# Mutational analysis of a nanobody designed against an osmoprotectant transporter activator

The target was the osmoprotectant transporter activator of Noviherbaspirillum sp. UKPF54, possibly a single domain of it.

Target sequence: MTMPATASNAVDAARALLKQIQENFPVFRENKPLAIGIDKQLLAQMPDVNKKTLRIALGLHTGSSRYLKSMEKAVSRFNLDGTPAGDVDDTHRTHAAETLRARFKKAAEQKKAQQEALKAERQHAEKLRQLAEKFSPRH

Starting nanobody (VHH) sequence: QVQLVESGGGLVQAGGSLRLSCAASGITLGDASMAWYRQDPGKQRALVARILTSGSTNYDDSVKGRFTISRDNAKNTVHLQMNSLKPEDTAVYYCNALDEVWYLNYWGQGTQVTVSS

This is the structural model for those sequences.
Amino acid sequence: MTMPATASNAVDAARALLKQIQENFPVFRENKPLAIGIDKQLLAQMPDVNKKTLRIALGLHTGSSRYLKSMEKAVSRFNLDGTPAGDVDDTHRTHAAETLRARFKKAAEQKKAQQEALKAERQHAEKLRQLAEKFSPRH
Amino acid sequence: QVQLVESGGGLVQAGGSLRLSCAASGITLGDASMAWYRQDPGKQRALVARILTSGSTNYDDSVKGRFTISRDNAKNTVHLQMNSLKPEDTAVYYCNALDEVWYLNYWGQGTQVTVSS
């Protein structure tokens, strides 16, 4: 069981590219809803960027909870230069809301399970401590 | 080149069942959120069921307990099992794929479901 080296390098390259994009473009830093075709606008300004790396980078950005929160209530999309680029489709607003709800529900269930596991560990440790105290020699 | 082709619609008596299928080409369904929408005459398309890339599902309240959305990644298909059908379920049903990276919606041509009383 090992991760392919090329897959790991591709994700690392995509994270570095995304950081560069966020540093250069406010629409990314501010998590504004992105224009359809934003990849072509980025390539026009950054022609040496690998297209596969860019796809992964955009997926990391648009799949983030911060971006989804912006999309959930979005009305307009924005070009790379910040100008309006059409409207957000209701299917995208609905999808964003459903994705966030599912993530919140899963996180709450995991936190509850962790708290219950910790409580069980504390109860077990206390039982062991009580048993040790009960059988300790009295001097 | 993304194509979504629905099948399995038709005429059925109330109380009956249908299984809709959506075959995808040009896209890997595991990478997209998939949904079934319906359209009544003169109305906008409305969500019936969605299955996210995570496997989480969401249903319109009117179909909960009667309809089940599922995904078969090996065959690159999505299904809608429709049980206990009612005349008000009569509509054109559309398969929808949402590409979360490029924010593109893909739609099939639709399949008619008619439920007679």
């Amino acid at each position: 069981m090992t991760m392919p080296a090329t897959a790991s390098n591709a994700v690392d390259a995509a994270r570095a590219l995304l950081k560069q994009i966020q540093e250069n473009f406010p629409v990314f830093r501010e998590n504004k809803p992105l224009a359809i075709g934003i990849d072509k606008q980025l390539l026009a300004q950054m022609p040496d960027v690998n297209k596969k790396t860019l796809r992964i980078a955009l997926g990391l950005h648009t799949g983030s909870s911060r971006y989804l929160k912006s999309m959930e209530k979005a009305v307009s999309r924005f070009n790379l230069d910040g100008t309006p680029a059409g409207d957000v489709d209701d299917t995208h607003r609905t999808h964003a809301a459903e994705t966030l709800r599912a993530r919140f529900k899963k996180a709450a269930e995991q936190k509850k399970a962790q708290q219950e596991a910790l409580k069980a560990e504390r109860q077990h440790a206390e039982k062991l401590r009580q048993l040790a105290e009960k059988f300790s020699p009295r001097h | 080149q993304v194509q979504l082709v629905e099948s399995g619609g038709g005429l059925v008596q109330a109380g009956g069942s249908l299984r809709l299928s959506c075959a995808a080409s040009g896209i890997t369904l595991g990478d997209a959120s998939m949904a079934w929408y319906r359209q009544d005459p003169g109305k906008q398309r409305a969500l019936v069921a969605r299955i996210l890339t995570s496997g989480s599902t969401n249903y319109d309240d009117s179909v909960k307990g009667r309809f089940t959305i599922s995904r078969d990644n090996a065959k690159n298909t999505v299904h809608l099992q429709m049980n206990s059908l009612k005349p008000e379920d009569t509509a054109v049903y559309y398969c929808n794929a949402l590409d979360e990276v490029w924010y593109l919606n893909y739609w099939g041509q639709g399949t008619q479901v008619t439920v007679s009383s």

The site was mostly helical, comprising target residues around I36–D39, R55–M71, R77 and D89–A102. It offered hydrophobic side chains, both kinds of charge and two histidines, H92 and H95. Numbering is sequential along each chain and follows no antibody scheme. All structures and outcomes described here are computed predictions, not experimental measurements. The starting nanobody, which could not be placed reliably on the target, served as the first lead.

## Variant 1: L to V at position 52, S to R at 56, N to Y at 105

These mutations, two in CDR2 and one in CDR3, were predicted to weaken binding. They shortened one side chain and enlarged two, but neither design had a dependable pose from which to infer a cause.

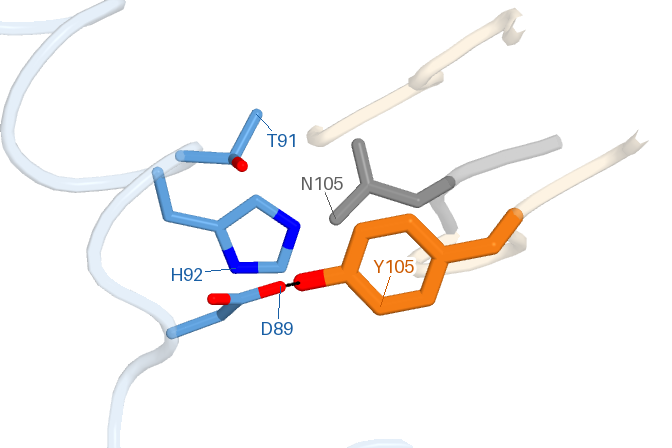
N to Y at position 105 near target D89, T91 and H92, with the old side chain gray, the new one orange and target residues blue. Dashes in these pictures mark polar contacts in a single prediction; a bond that most other predictions lack is treated as absent in the text.

## Variant 2: L to M at position 98

This CDR3 mutation was predicted to be tolerated, scoring about level with the current lead. Methionine kept the position hydrophobic while adding flexibility. The pose remained uncertain, and the mutation was not retained.

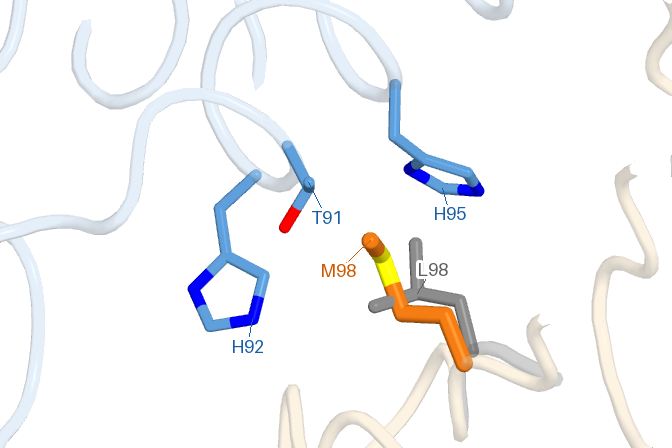
L to M at position 98, with target T91, H92 and H95.

## Variant 3: S to D at position 56, L to R at 98, V to T at 101

The combination scored below the current lead. It added an acid to CDR2 and replaced two hydrophobic CDR3 residues with a charged and a polar one. Without a reliable pose, no contact could account for the decline.

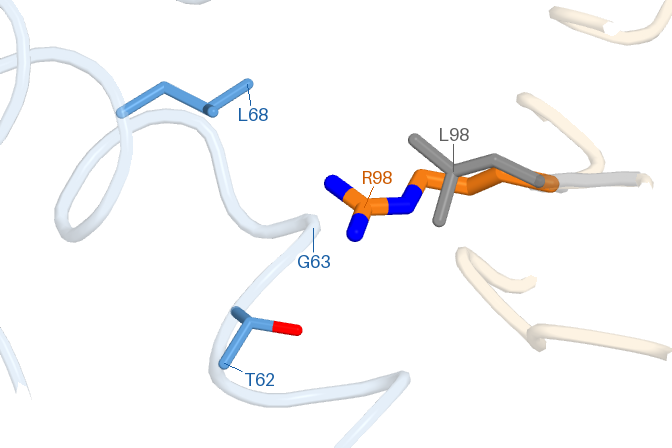
L to R at position 98, with target T62, G63 and L68 and the old binder superposed on the new pose.

## Variant 4: L to V at position 98

Valine at this CDR3 position was expected to reduce affinity. Since methionine had been tolerated, side-chain length may have mattered, although the binding mode was still unresolved.

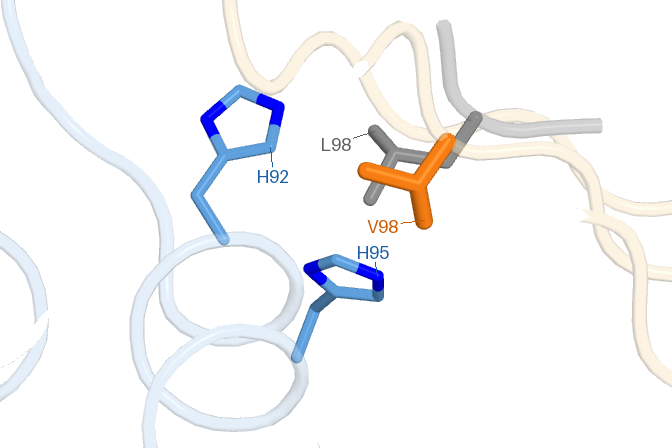
L to V at position 98, with target H92 and H95.

## Variant 5: L to I at position 52

Binding was predicted to weaken with this CDR2 mutation. Isoleucine preserved size and hydrophobicity but branched closer to the backbone. The uncertain pose offered no explanation.

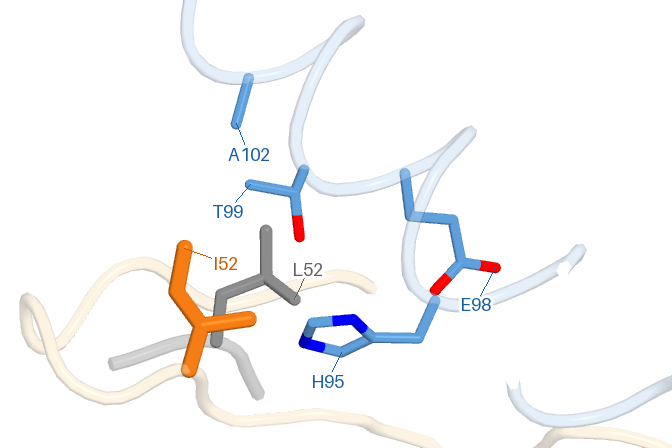
L to I at position 52, with target H95, E98, T99 and A102.

## Variant 6: R to G at position 50, S to T at 56

This CDR2 pair was predicted to be damaging. One mutation removed a long, basic side chain and the other added a methyl group. Their effects could not be separated, and no trustworthy pose emerged.

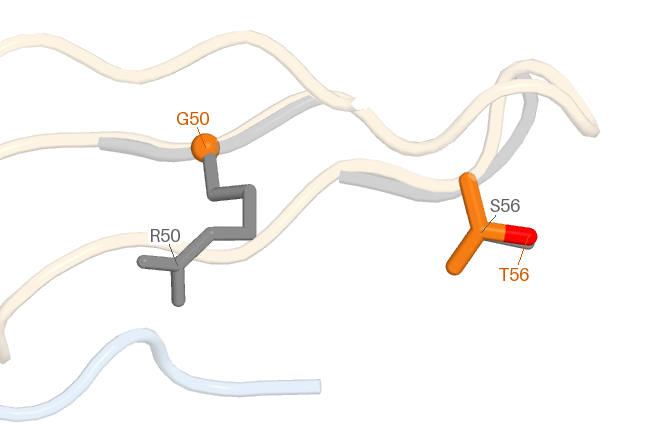
R to G at position 50 and S to T at 56, with the old binder superposed on the new pose and no target residue close enough to draw.

## Variant 7: S to N at position 33

This CDR1 mutation scored below the current lead, still the starting nanobody. A larger amide replaced the small hydroxyl side chain, but the placement was too doubtful to interpret.

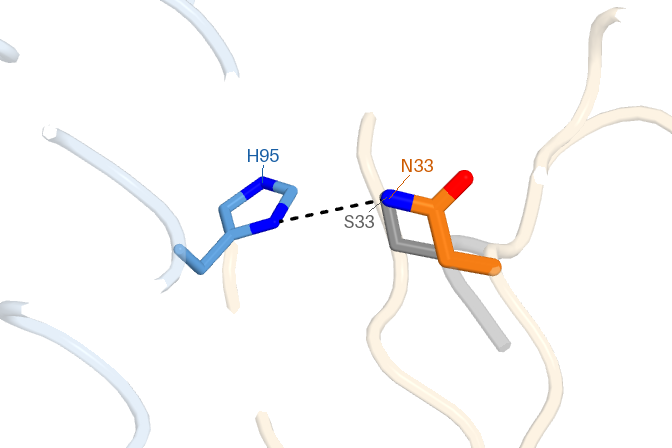
S to N at position 33, with target H95.

## Variant 8: W to L at position 102

Leucine at this CDR3 position was expected to enhance affinity greatly, and the variant became the current lead. A credible pose appeared for the first time, with binder L102 resting against target D39. Because the mutation was made alone, the gain belonged to it. The bulky indole may have prevented the loop from seating, whereas leucine fitted.

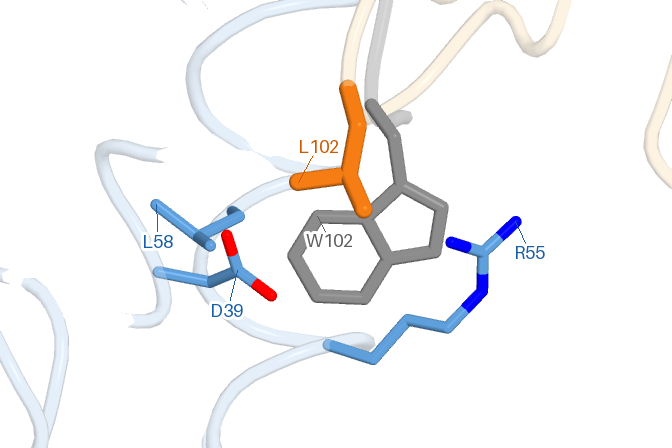
W to L at position 102, with target D39, R55 and L58.

## Variant 9: E to S at position 100, L to K at 104

Together, these CDR3 mutations were predicted to strengthen binding, and both were carried forward. Binder E100 had packed and hydrogen-bonded with target H95, whereas S100 only grazed target T62 and H95. Binder L104 had scarcely reached target I36, but K104 packed against it, plausibly through its long aliphatic stem. The added packing or the more positive loop may have outweighed the lost hydrogen bond, though neither mutation was tested alone.

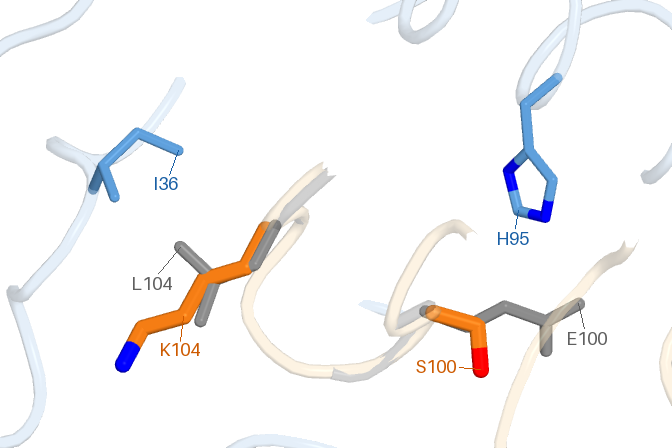
E to S at position 100 and L to K at 104, with target I36 and H95.

## Variant 10: S to G at position 33, N to T at 58

This variant scored below the current lead. In CDR1, glycine gave up the hydrogen bond from binder S33 to target H95. In CDR2, threonine still packed against target E98 but lacked the hydrogen bond made by N58. Binder L52 gained packing with target E98, while binder R50 lost it with target H95. The two missing hydrogen bonds may together have explained the decline.

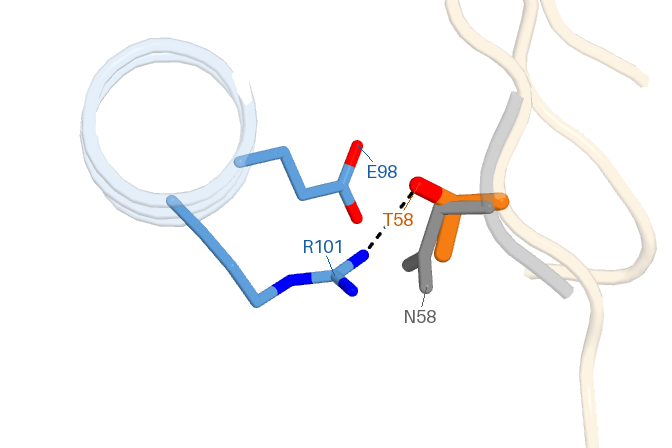
N to T at position 58, with target E98 and R101.

## Variant 11: N to D at position 58, Y to L at 103

A large reduction in affinity was expected for this pair. Binder D58 formed a salt bridge with target R101, but put a negative charge beside target E98, the former hydrogen-bond partner of N58. In CDR3, Y103 had packed against target Y67, M71 and H92 and made a backbone hydrogen bond to H92. Leucine instead contacted target L34.

Binder S100 gained a backbone hydrogen bond to target T62, but binder S33, V101 and N105 lost their bonds to target H95, T62 and H92, respectively. Both charge repulsion and loss of an aromatic anchor were plausible causes.

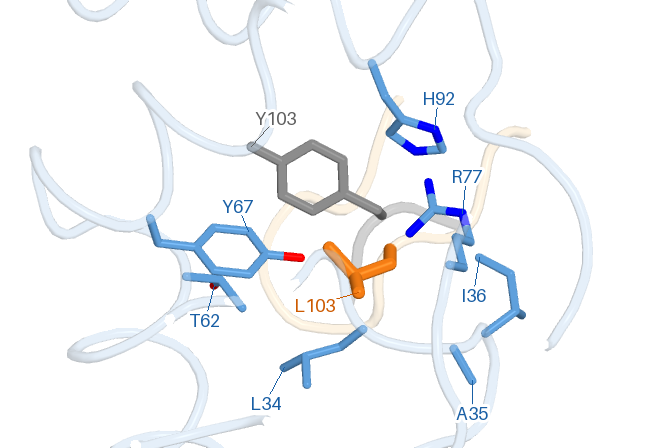
Y to L at position 103, with target residues including L34, Y67 and H92.

## Variant 12: T to F at position 28, S to G at 33, L to F at 52

The three mutations were predicted to be tolerated, with no net gain, and were not retained. CDR1 position 28 made no stable target contact before or after, and G33 again lacked the bond to target H95. In CDR2, L52 had only brushed the helix, whereas F52 packed against target T94, H95 and E98.

Binder S54 and S56 gained hydrogen bonds to target E98, and S56 another to target R101. However, binder R50 lost its bond to target T94 and its packing with H95, and framework Y37 no longer packed against target T91. Gains and losses appeared to cancel.

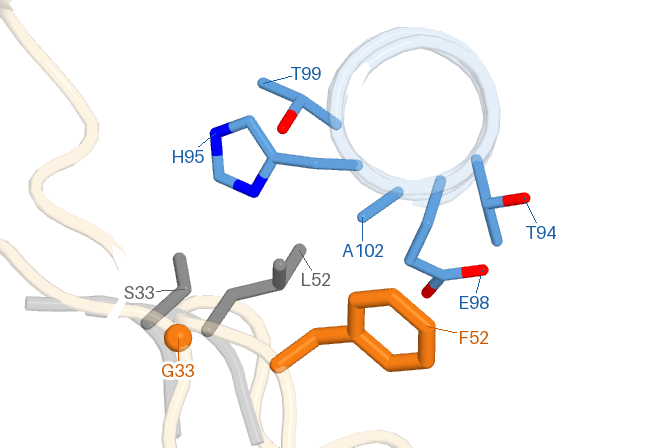
L to F at position 52 and S to G at 33, with target T94, H95, E98, T99 and A102.

## Variant 13: D to N at position 99, Y to T at 103

These CDR3 mutations were predicted to be severely damaging. Neutral N99 could not maintain the salt bridge from binder D99 to target R55. T103 kept the backbone hydrogen bond to target H92, but traded the tyrosine's broad packing for contact with target R77. Binder R50, V101 and N105 also lost hydrogen bonds. Both variants lacking Y103 had now scored far below the lead, suggesting that its ring mattered, although each carried a second mutation.

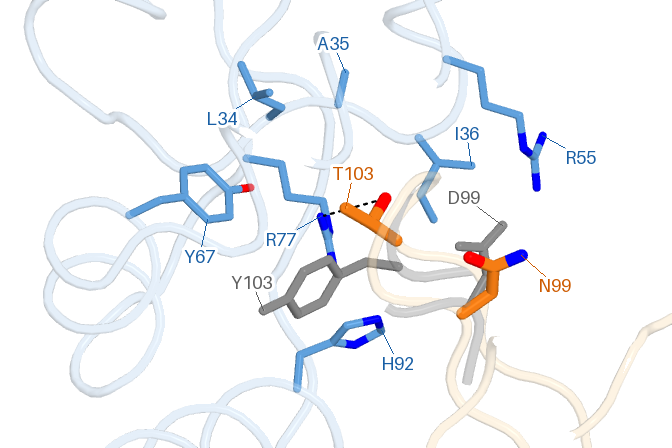
Y to T at position 103 and D to N at 99, with target residues including R55, Y67, R77 and H92.

## Variant 14: T to D at position 28, L to F at 52, L to W at 102

This variant scored far below the current lead. The reliable pose disappeared, and with it the packing of binder L102 against target D39. Restored tryptophan was the likeliest cause, since no design containing it had docked convincingly and F52 had been accommodated in variant 12. An effect of D28 could not be excluded.

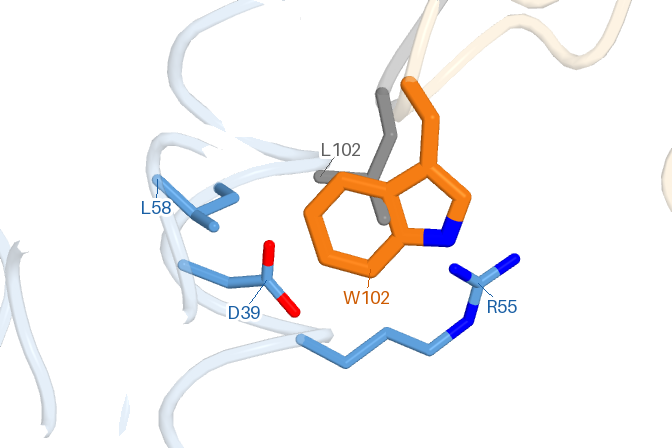
L to W at position 102, with target D39, R55 and L58.

## Variant 15: S to G at position 33, L to F at 52, N to D at 105

This combination was predicted to be advantageous and became the current lead. Binder G33 barely contacted target H95, while F52 again lay against target T94, H95 and E98. Binder S56 gained hydrogen bonds to target E98 and R101, and binder Y103 gained packing with target H95. Binder Y37 and R50 lost the same contacts as in variant 12.

In CDR3, N105 had hydrogen-bonded to target T91 and H92. D105 kept only the H92 bond and sat near the like-charged target D89. Comparison with variant 12 pointed to D105, perhaps as a better acceptor for histidine, but that variant also carried F28, and the contacts did not clearly explain the gain.

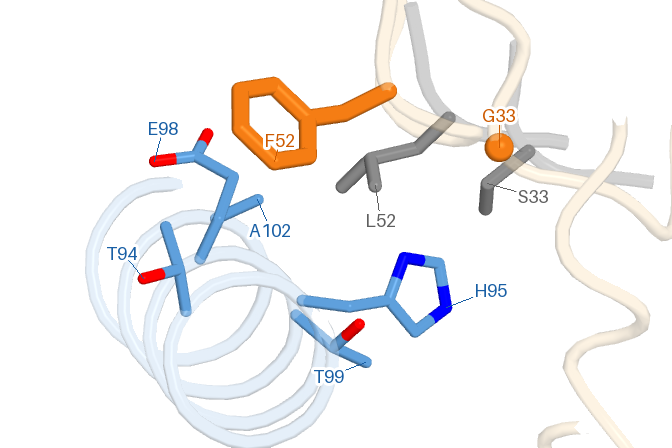
L to F at position 52 and S to G at 33, with target T94, H95, E98, T99 and A102.

## Final design

Variant 15 was the best design overall. It carried G33, F52, S100, L102, K104 and D105, had a confidently modelled interface and scored far above the starting nanobody.

Final sequence: QVQLVESGGGLVQAGGSLRLSCAASGITLGDAGMAWYRQDPGKQRALVARIFTSGSTNYDDSVKGRFTISRDNAKNTVHLQMNSLKPEDTAVYYCNALDSVLYKDYWGQGTQVTVSS

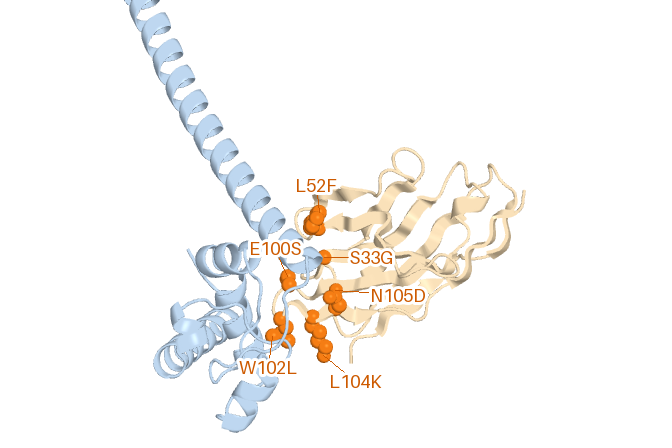
The whole final complex, with the target pale blue, the binder pale orange and side chains that differ from the start as orange spheres.

## What the predictions favored

CDR3 carried much of the interface. The clearest preference was for leucine over tryptophan at binder position 102, beside target D39. The predictions also favored a hydrophobic contact from binder L98 to target H92 and H95, and from binder V101 to target R55, L58 and G59. Evidence from combined mutations supported an acid at 99 for target R55, an aromatic ring at 103 for target M71, H92, H95 and A96, a small residue at 100, lysine at 104 against target I36 and an acceptor at 105 for target H92.

CDR2 covered the target's T91–R101 helix. Binder R50 bonded to the T91 backbone, F52 supplied a flat packing surface alongside G33 of CDR1, and the hydroxyls of S54 and S56 engaged target E98, with S56 also reaching R101.

The predictions disfavored tryptophan at 102 and, in the starting background, valine at 98, isoleucine at 52 and asparagine at 33. Less certainly, they argued against shrinking Y103, neutralizing D99 or replacing N58, particularly with an acid next to target E98.